The binder, an antibody Fv, covered a patch of helix and loop on a DUF3387 domain-containing protein from Lawsonella clevelandensis. The patch combined a basic helical face, an adjoining loop rich in nonpolar residues, and part of a helix near the N-terminus. All structures and effects on binding were computed, and none was tested experimentally.

Target sequence: MTEYKPEDATILVENLAKEIDQLANDVTFAGWNSKSQGDQEVKKRLRRLLMKYQLPPVGELFEALYTYVAEHY

Starting design: VH: QVQLQQPGAELVKPGASVKLSCKASGYNFADYATHWVKQRPGHGLEWIGEIHAAFNLINYNEKIQKKATLTADKSSSTAFMQLSSLTSEDSAVYYCARLDIENDKDVWGAGTTVTVSS VL: DILLTQSPAILSVSPGERVSFSCRASQSTEEFLHWYQQRTNGSPRLLIKYASELASGIPSRFSGSGSGTDFTLSINSVESEDIANYYCQQNLSPSMTFGSGTKLEIK

In silico complex, binder last:
């Protein structure tokens, strides 16, 4: 299954991407992913964001988004 | 008014198939998953699966997968569930729902009562 | 799959009493555990989201607590309109599941 089709989901994808960056800016701090509390808060928020978009809160997409936040924030 | 409309009843024979409809109104159907939940008389709720038309995402309860097939028609804002090879164990109320727990915007249909009878 | 076991199956109480419903998960749901009410001949209605957050429009006599595998729904002063079945539900795993249910009866 292709996760997204441009004509079917473009606005949703754009909105999700914006909210992921906002989430990352709001909750990350230096070293957040090496501390249990910071890491748990980011994961909690990311799972809830995925559910807001009616997407699975666990699985490949979650792991990819978590990795993105960890690498860029 | 946000609504999910389901037919009230379906009477079917053992071995047959039935296609249940769930028509959404009052919201953008493509933006939400539609979930299906089974409830046998005197029993609890059993999640069957979900379909999200915009993401082309379909997930089934692994314990009951081969019974149900989920489809959706974006142009009519309608989700469908086909139940195949019906037996008396399939007699139940079948709900469709938009489960938007994060925003407190859950919407449930009134349910379709499927009766499988000789 | 995460199995949710509710106990007891039936609670029978007098009006005005405090009552508690138990839900245990076979593995951690973190805080992704929600509670639903279903009255006779009605569709399910969300009461508590994320273990402890009161859903919009739900009376404050309802509350939730717990995390991980052990969760509790409470009604601090039961009213006759609370006669219903109560289900916990988790949506952390790819296959969401509902608990076995607890029926609340008023003596």
């Amino acid at each position: 299954m292709t996760e997204y089709k441009p004509e079917d989901a473009t606005i949703l994808v754009e909105n999700l991407a914006k909210e992921i960056d906002q989430l990352a800016n709001d909750v990350t701090f230096a070293g957040w992913n090496s501390k249990s509390q910071g890491d748990q808060e980011v994961k909690k928020r990311l799972r809830r964001l995925l559910m807001k978009y009616q997407l699975p809160p666990v699985g490949e997409l979650f792991e990819a988004l978590y990795t993105y936040v960890a690498e860029h924030y | 008014q946000v609504q999910l409309q389901q037919p009230g009843a379906e009477l079917v024979k053992p071995g047959a198939s039935v296609k249940l409809s769930c028509k959404a109104s009052g919201y953008n159907f493509a933006d939400y998953a539609t979930h299906w939940v089974k409830q046998r008389p005197g029993h609890g709720l059993e999640w069957i699966g979900e379909i999200h038309a915009a993401f082309n995402l379909i997930n089934y309860n692994e314990k009951i997968q081969k019974k149900a097939t989920l489809t959706a028609d974006k142009s009519s804002s309608t989700a469908f569930m086909q139940l195949s090879s019906l037996t008396s164990e399939d007699s139940a109320v079948y709900y469709c729902a938009r489960l938007d727990i994060e925003n407190d915007k859950d919407v449930w249909g009134a349910g379709t009562t499927v009766t499988v009878s000789s | 799959d995460i199995l949710l076991t509710q106990s007891p199956a039936i609670l029978s109480v007098s009006p005005g009493e405090r009552v508690s419903f138990s839900c245990r998960a076979s593995q951690s749901t973190e805080e992704f555990l929600h509670w639903y009410q279903q009255r006779t001949n009605g569709s399910p209605r969300l009461l508590i989201k994320y273990a402890s957050e009161l859903a919009s429009g739900i009376p404050s006599r309802f509350s939730g607590s717990g995390s991980g595998t052990d969760f509790t729904l409470s009604i601090n002063s039961v009213e006759s309109e609370d006669i219903a079945n109560y289900y916990c539900q988790q949506n952390l795993s790819p296959s969401m599941t509902f608990g076995s249910g607890t029926k609340l009866e008023i003596k």

Binder residues are labeled HC (heavy chain) or LC (light chain), and unlabeled residues belong to the target. Numbering runs sequentially along each chain.

At the start, LC Glu30, LC Glu31 and LC Glu53 formed salt bridges with Arg47, Lys44 and Arg48, respectively, while LC Phe32 and LC Tyr50 lay against Met51. HC Phe55 rested on Ala9, Leu12 and Leu55.

## Trial 1: LC 30 and 92

Changing LC glutamate 30 to tyrosine and LC leucine 92 to tyrosine was expected to reduce affinity sharply. LC Glu30 had paired with Arg47, and LC Leu92 had touched Arg47 and Val58. The variant could not be placed reliably, so lost charge and added bulk were only possible explanations.

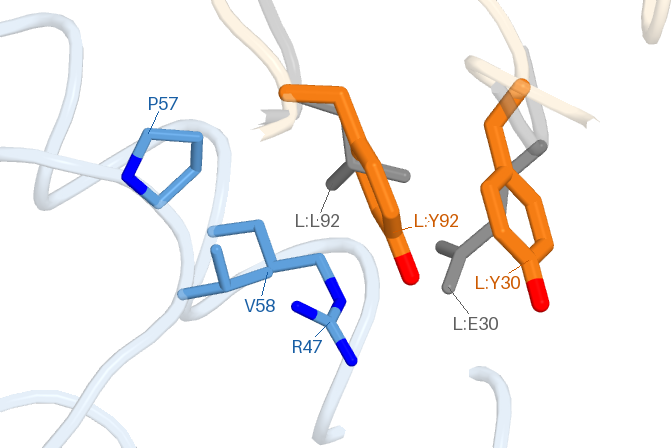
LC leucine 92 to tyrosine and LC glutamate 30 to tyrosine near Arg47, Pro57 and Val58, with old side chains gray, new ones orange and target residues blue. In every panel, a dashed line is a polar contact in that particular model; only those that persist from model to model count as bonds in the text.

## Trial 2: HC 31 and LC 32

HC aspartate 31 to glutamate, together with LC phenylalanine 32 to tyrosine, was expected to reduce affinity. HC Asp31 had grazed Leu12 and Gln54, while LC Phe32 had lain against Arg47, Arg48 and Met51. The new binding geometry was too uncertain to show whether the longer acid or the added hydroxyl mattered.

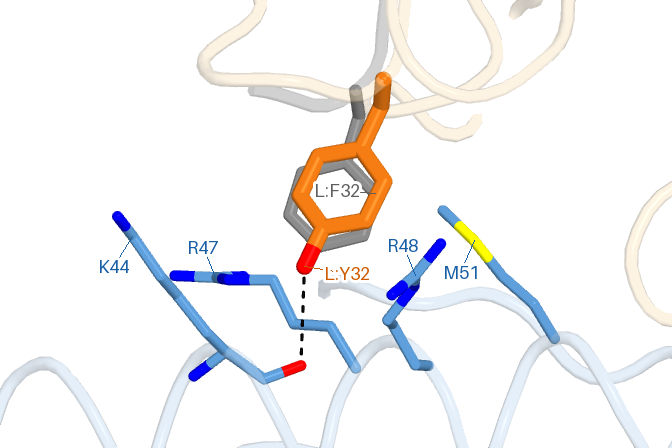
LC phenylalanine 32 to tyrosine beside Lys44, Arg47, Arg48 and Met51.

## Trial 3: LC 96

LC methionine 96 to arginine was expected to leave affinity about the same. Neither side chain in this CDR-L3 position contacted the target consistently, which probably explained the indifference. The starting sequence remained the working design.

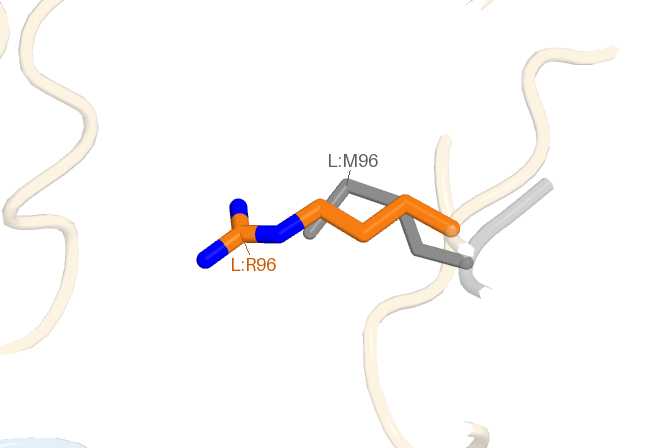
LC methionine 96 to arginine, with no target residue near enough to draw.

## Trial 4: HC 103 and LC 91

Pairing HC asparagine 103 to arginine with LC asparagine 91 to serine was expected to enhance affinity. In CDR-H3, HC Asn103 had only brushed Lys52, whereas the longer arginine lay against it and hydrogen-bonded to its backbone. LC Ser91 kept the contact with Met51. The new bond was a plausible source of the gain, although neither substitution was tried alone. Both entered the working design.

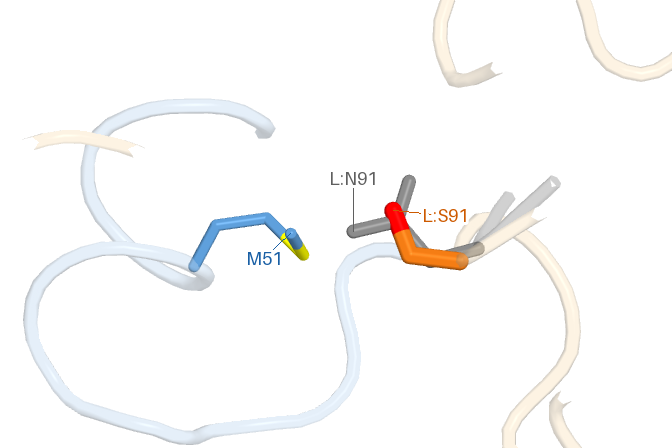
LC asparagine 91 to serine next to Met51.

## Trial 5: HC 56

Little change in affinity was expected from HC asparagine 56 to aspartate. The asparagine had only skimmed Thr2, Glu3 and Asp8, and the aspartate found no lasting partner, suggesting a peripheral position. Framework residue HC Lys74 gained a contact with Tyr4, but the substitution was not kept.

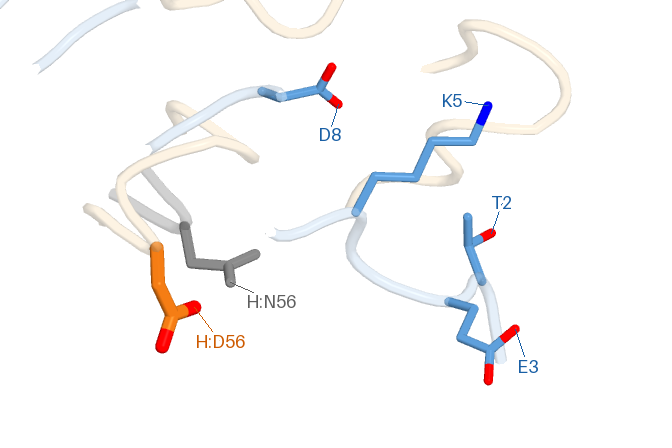
HC asparagine 56 to aspartate near Thr2, Glu3, Lys5 and Asp8.

## Trial 6: HC 56 and 102

HC asparagine 56 to leucine plus HC glutamate 102 to aspartate was expected to reduce affinity. HC Leu56 made no stable contact. HC Asp102 still touched Lys52 but lacked the glutamate's salt bridge to Arg48, perhaps because it was too short. LC Glu30 also lost its packing against Arg47. The pair was discarded.

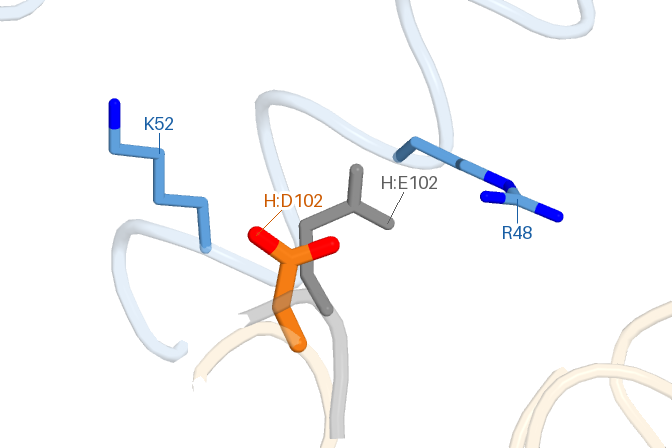
HC glutamate 102 to aspartate with Arg48 and Lys52.

## Trial 7: LC 92

With LC leucine 92 to isoleucine, affinity was expected to stay essentially level. Both isomers rested on Val58, so this nonpolar contact seemed to tolerate either shape. HC Ala54 picked up a contact with Asp8, but the working design retained leucine.

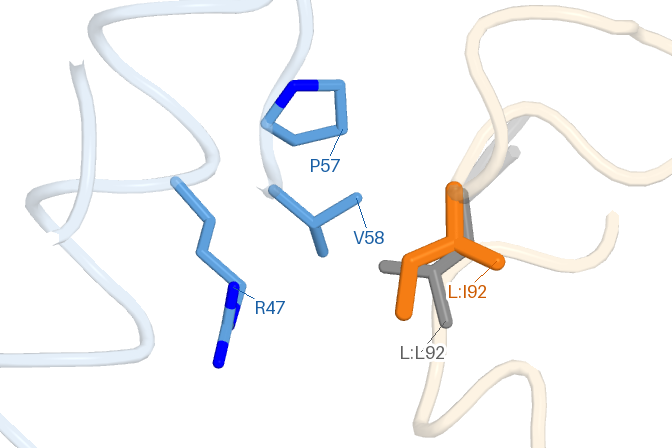
LC leucine 92 to isoleucine near Arg47, Pro57 and Val58.

## Trial 8: HC 31 and LC 96

Combining HC aspartate 31 to arginine with LC methionine 96 to arginine was expected to enhance affinity. Where the CDR-H1 aspartate had made only glancing contacts, HC Arg31 formed a salt bridge with Asp8 and lay along Ile11 and Leu12. HC Asn28 gained a hydrogen bond to Asp8, and HC Ala30 and HC Ala54 closed against it too.

LC Arg96 scarcely reached Met51 and had been neutral alone in trial 3, so HC Arg31 was the likelier contributor. Its positive tip and long aliphatic stem suited an acid flanked by nonpolar residues. Both substitutions were carried forward.

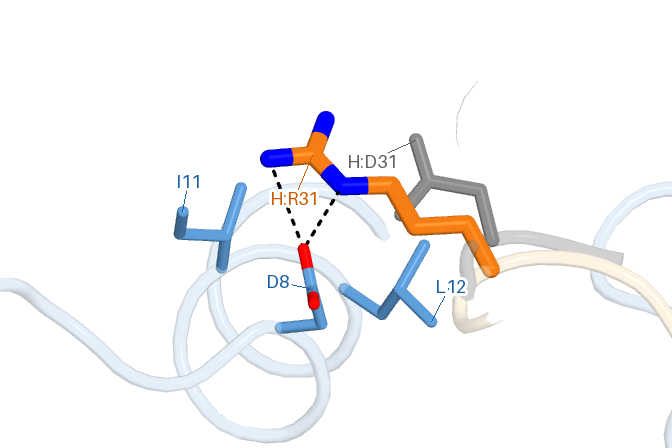
HC aspartate 31 to arginine beside Asp8, Ile11 and Leu12.

## Trial 9: LC 32

On its own, LC phenylalanine 32 to methionine was expected to enhance affinity. The methionine kept Arg47 and Met51 as partners but exchanged Arg48 for Pro57. LC Glu31 gained packing against Lys44 and a salt bridge to Arg48, while HC Glu102 lost its own bridge to that arginine. LC Leu92 also reached Arg47. A flexible chain may have fitted between helix and loop better than a rigid ring, and it joined the working design.

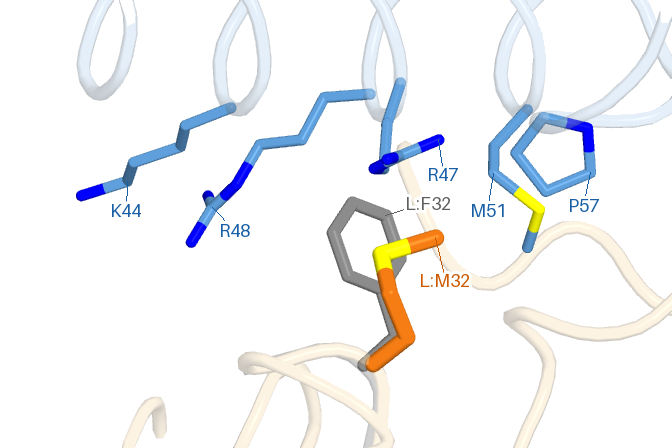
LC phenylalanine 32 to methionine among Lys44, Arg47, Arg48, Met51 and Pro57.

## Trial 10: LC 30 and 53

Substituting LC glutamate 30 to glycine and LC glutamate 53 to aspartate was expected to reduce affinity. Glycine gave up both the packing and the salt bridge with Arg47, while LC Asp53 still paired with Arg48. This pointed tentatively to position 30, and both glutamates stayed.

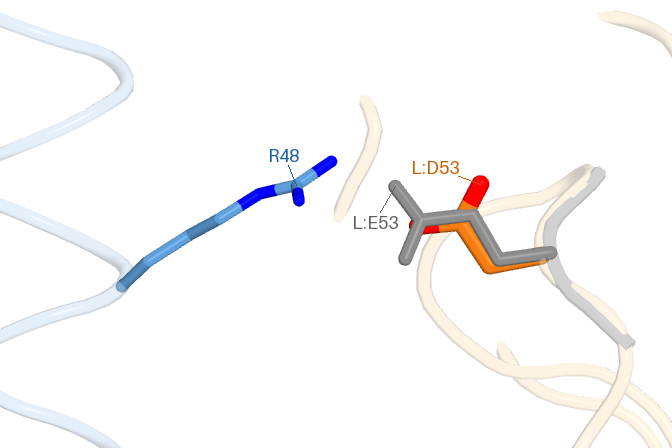
LC glutamate 53 to aspartate beside Arg48.

## Trial 11: LC 50 and 91

LC tyrosine 50 to phenylalanine with LC serine 91 to threonine was expected to reduce affinity greatly. LC Phe50 kept Arg48 and added Met51, but LC Thr91 only grazed Met51, Pro57 and Val58, where serine had sat against Met51. LC Glu30 lost packing on Arg47, and the Arg48 bridge passed from LC Glu31 back to HC Glu102. HC Ala33 and HC Ile101 gained contacts with Gln54 and Met51, respectively. These mixed changes did not clearly explain so large a drop, and neither substitution was kept.

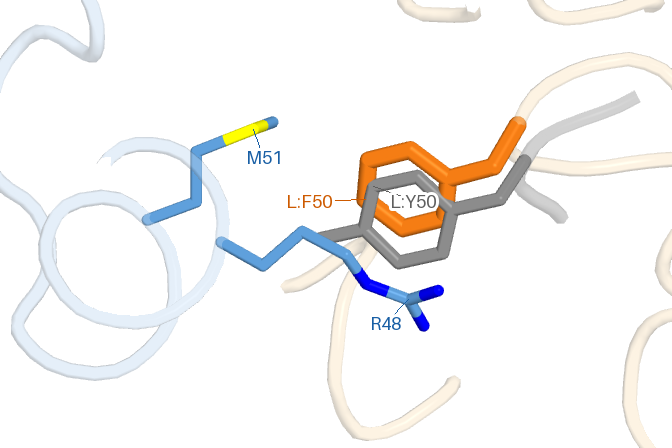
LC tyrosine 50 to phenylalanine with Arg48 and Met51.

## Trial 12: HC 55 and 102

HC phenylalanine 55 to leucine alongside HC glutamate 102 to threonine was expected to reduce affinity. HC Leu55 still met Ala9, Leu12 and Leu55 of the target, and HC Thr102 still met Lys52. The unchanged partners offered no explanation, though a smaller nonpolar surface or the missing charge might have mattered. The working design stood.

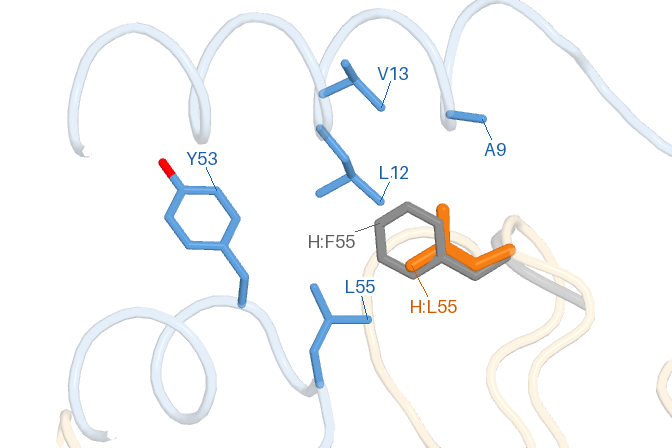
HC phenylalanine 55 to leucine near the target's Ala9, Leu12, Val13, Tyr53 and Leu55.

## Trial 13: HC 33 and 55

The combination of HC alanine 33 to isoleucine and HC phenylalanine 55 to tyrosine was expected to reduce affinity severely. HC Ile33 lay against Gln54, which alanine had hardly reached, and both it and HC Leu99 made backbone hydrogen bonds there. HC Glu102 engaged Arg48 and Met51. However, HC Tyr55 lost Ala9 and Leu12, HC Arg31 lost Ile11 and Leu12, and HC Asn28 lost its bond to Asp8. Either added bulk or the hydroxyl may have displaced the binder from the N-terminal helix. Both substitutions were dropped.

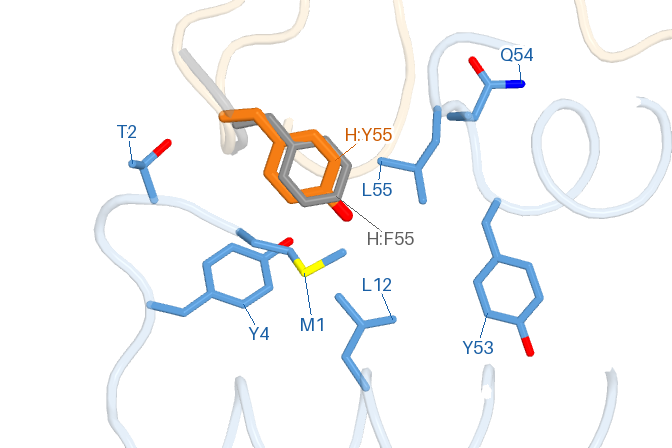
HC phenylalanine 55 to tyrosine, with the old binder overlaid on the new pose, near the target's Met1, Thr2, Tyr4, Leu12, Tyr53, Gln54 and Leu55.

## Trial 14: HC 55 and LC 31

HC phenylalanine 55 to isoleucine and LC glutamate 31 to aspartate were together expected to reduce affinity. The isoleucine lost Ala9 and Leu12 and only brushed the target's Leu55. LC Asp31 held Arg48 but no longer reached Lys44. HC Arg31 also left Leu12, and HC Ala54 left Ala9. New backbone hydrogen bonds from HC Ala33 and HC Leu99 to Gln54 apparently could not compensate, and the pair was set aside.

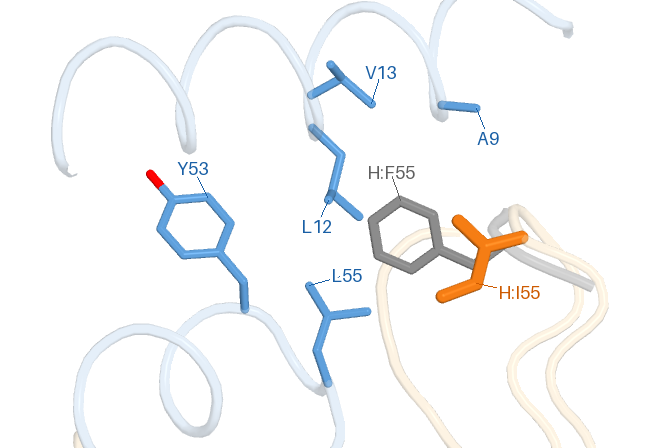
HC phenylalanine 55 to isoleucine near the target's Ala9, Leu12, Val13, Tyr53 and Leu55.

## Trial 15: LC 30 and 50

Changing LC glutamate 30 to glutamine and LC tyrosine 50 to aspartate was expected to reduce affinity substantially. The neutral glutamine touched Arg47 without a salt bridge. LC Asp50 kept the tyrosine's contact with Arg48 and added a bridge, and HC Glu102 reached Met51, but LC Glu31 lost both Lys44 and Arg48. The new acid may simply have competed with an existing one. Neither substitution was adopted.

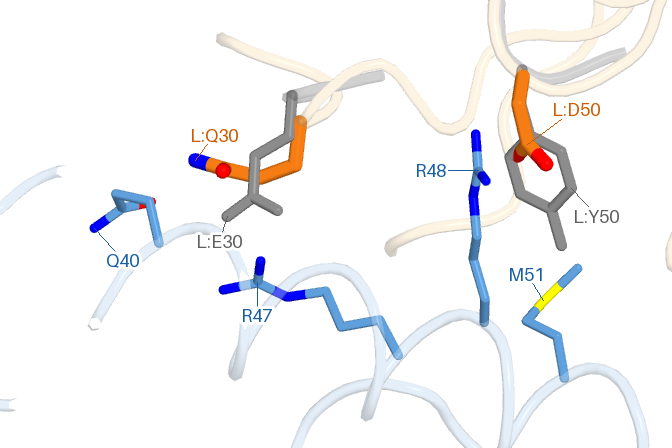
LC tyrosine 50 to aspartate and LC glutamate 30 to glutamine near Gln40, Arg47, Arg48 and Met51.

## Final design

The best design emerged from trial 9 and carried HC Arg31, HC Arg103, LC Met32, LC Ser91 and LC Arg96. Its substitutions were together expected to enhance affinity greatly over the start, although the modeled interface was only moderately certain.

Final sequence: VH: QVQLQQPGAELVKPGASVKLSCKASGYNFARYATHWVKQRPGHGLEWIGEIHAAFNLINYNEKIQKKATLTADKSSSTAFMQLSSLTSEDSAVYYCARLDIERDKDVWGAGTTVTVSS VL: DILLTQSPAILSVSPGERVSFSCRASQSTEEMLHWYQQRTNGSPRLLIKYASELASGIPSRFSGSGSGTDFTLSINSVESEDIANYYCQQSLSPSRTFGSGTKLEIK

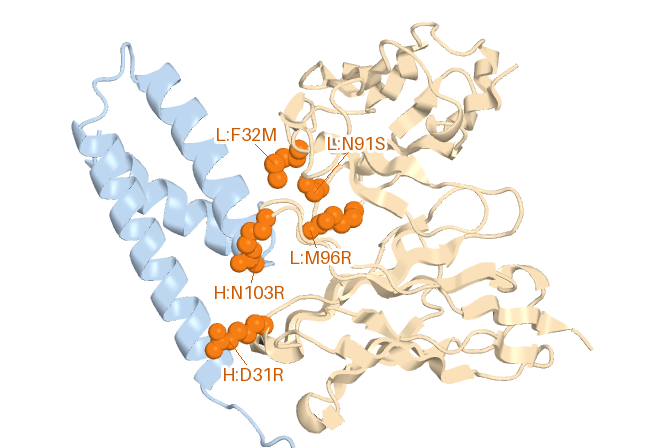
The final complex, with the target pale blue, the binder pale orange and side chains differing from the start as orange spheres.

The predictions favored matching charge to each part of the patch: glutamates at LC 30 and LC 31 and an acid at LC 53 for Lys44, Arg47 and Arg48, and arginine at HC 31 for Asp8 and its nonpolar neighbors. The favored design also reached the Lys52 backbone with HC Arg103. Nonpolar contact was best served by flexible methionine at LC 32 against Met51 and Pro57, phenylalanine at HC 55 against Ala9, Leu12 and Leu55, and leucine or isoleucine at LC 92 against Val58. HC 56 and LC 96 appeared to matter little.

The predictions disfavored variants that neutralized LC Glu30, shortened the interface glutamates, or replaced HC Phe55 or LC Tyr50, although each such change came paired with another. Extra bonds to Gln54 or Arg48 did not rescue designs that lost contacts along the helices.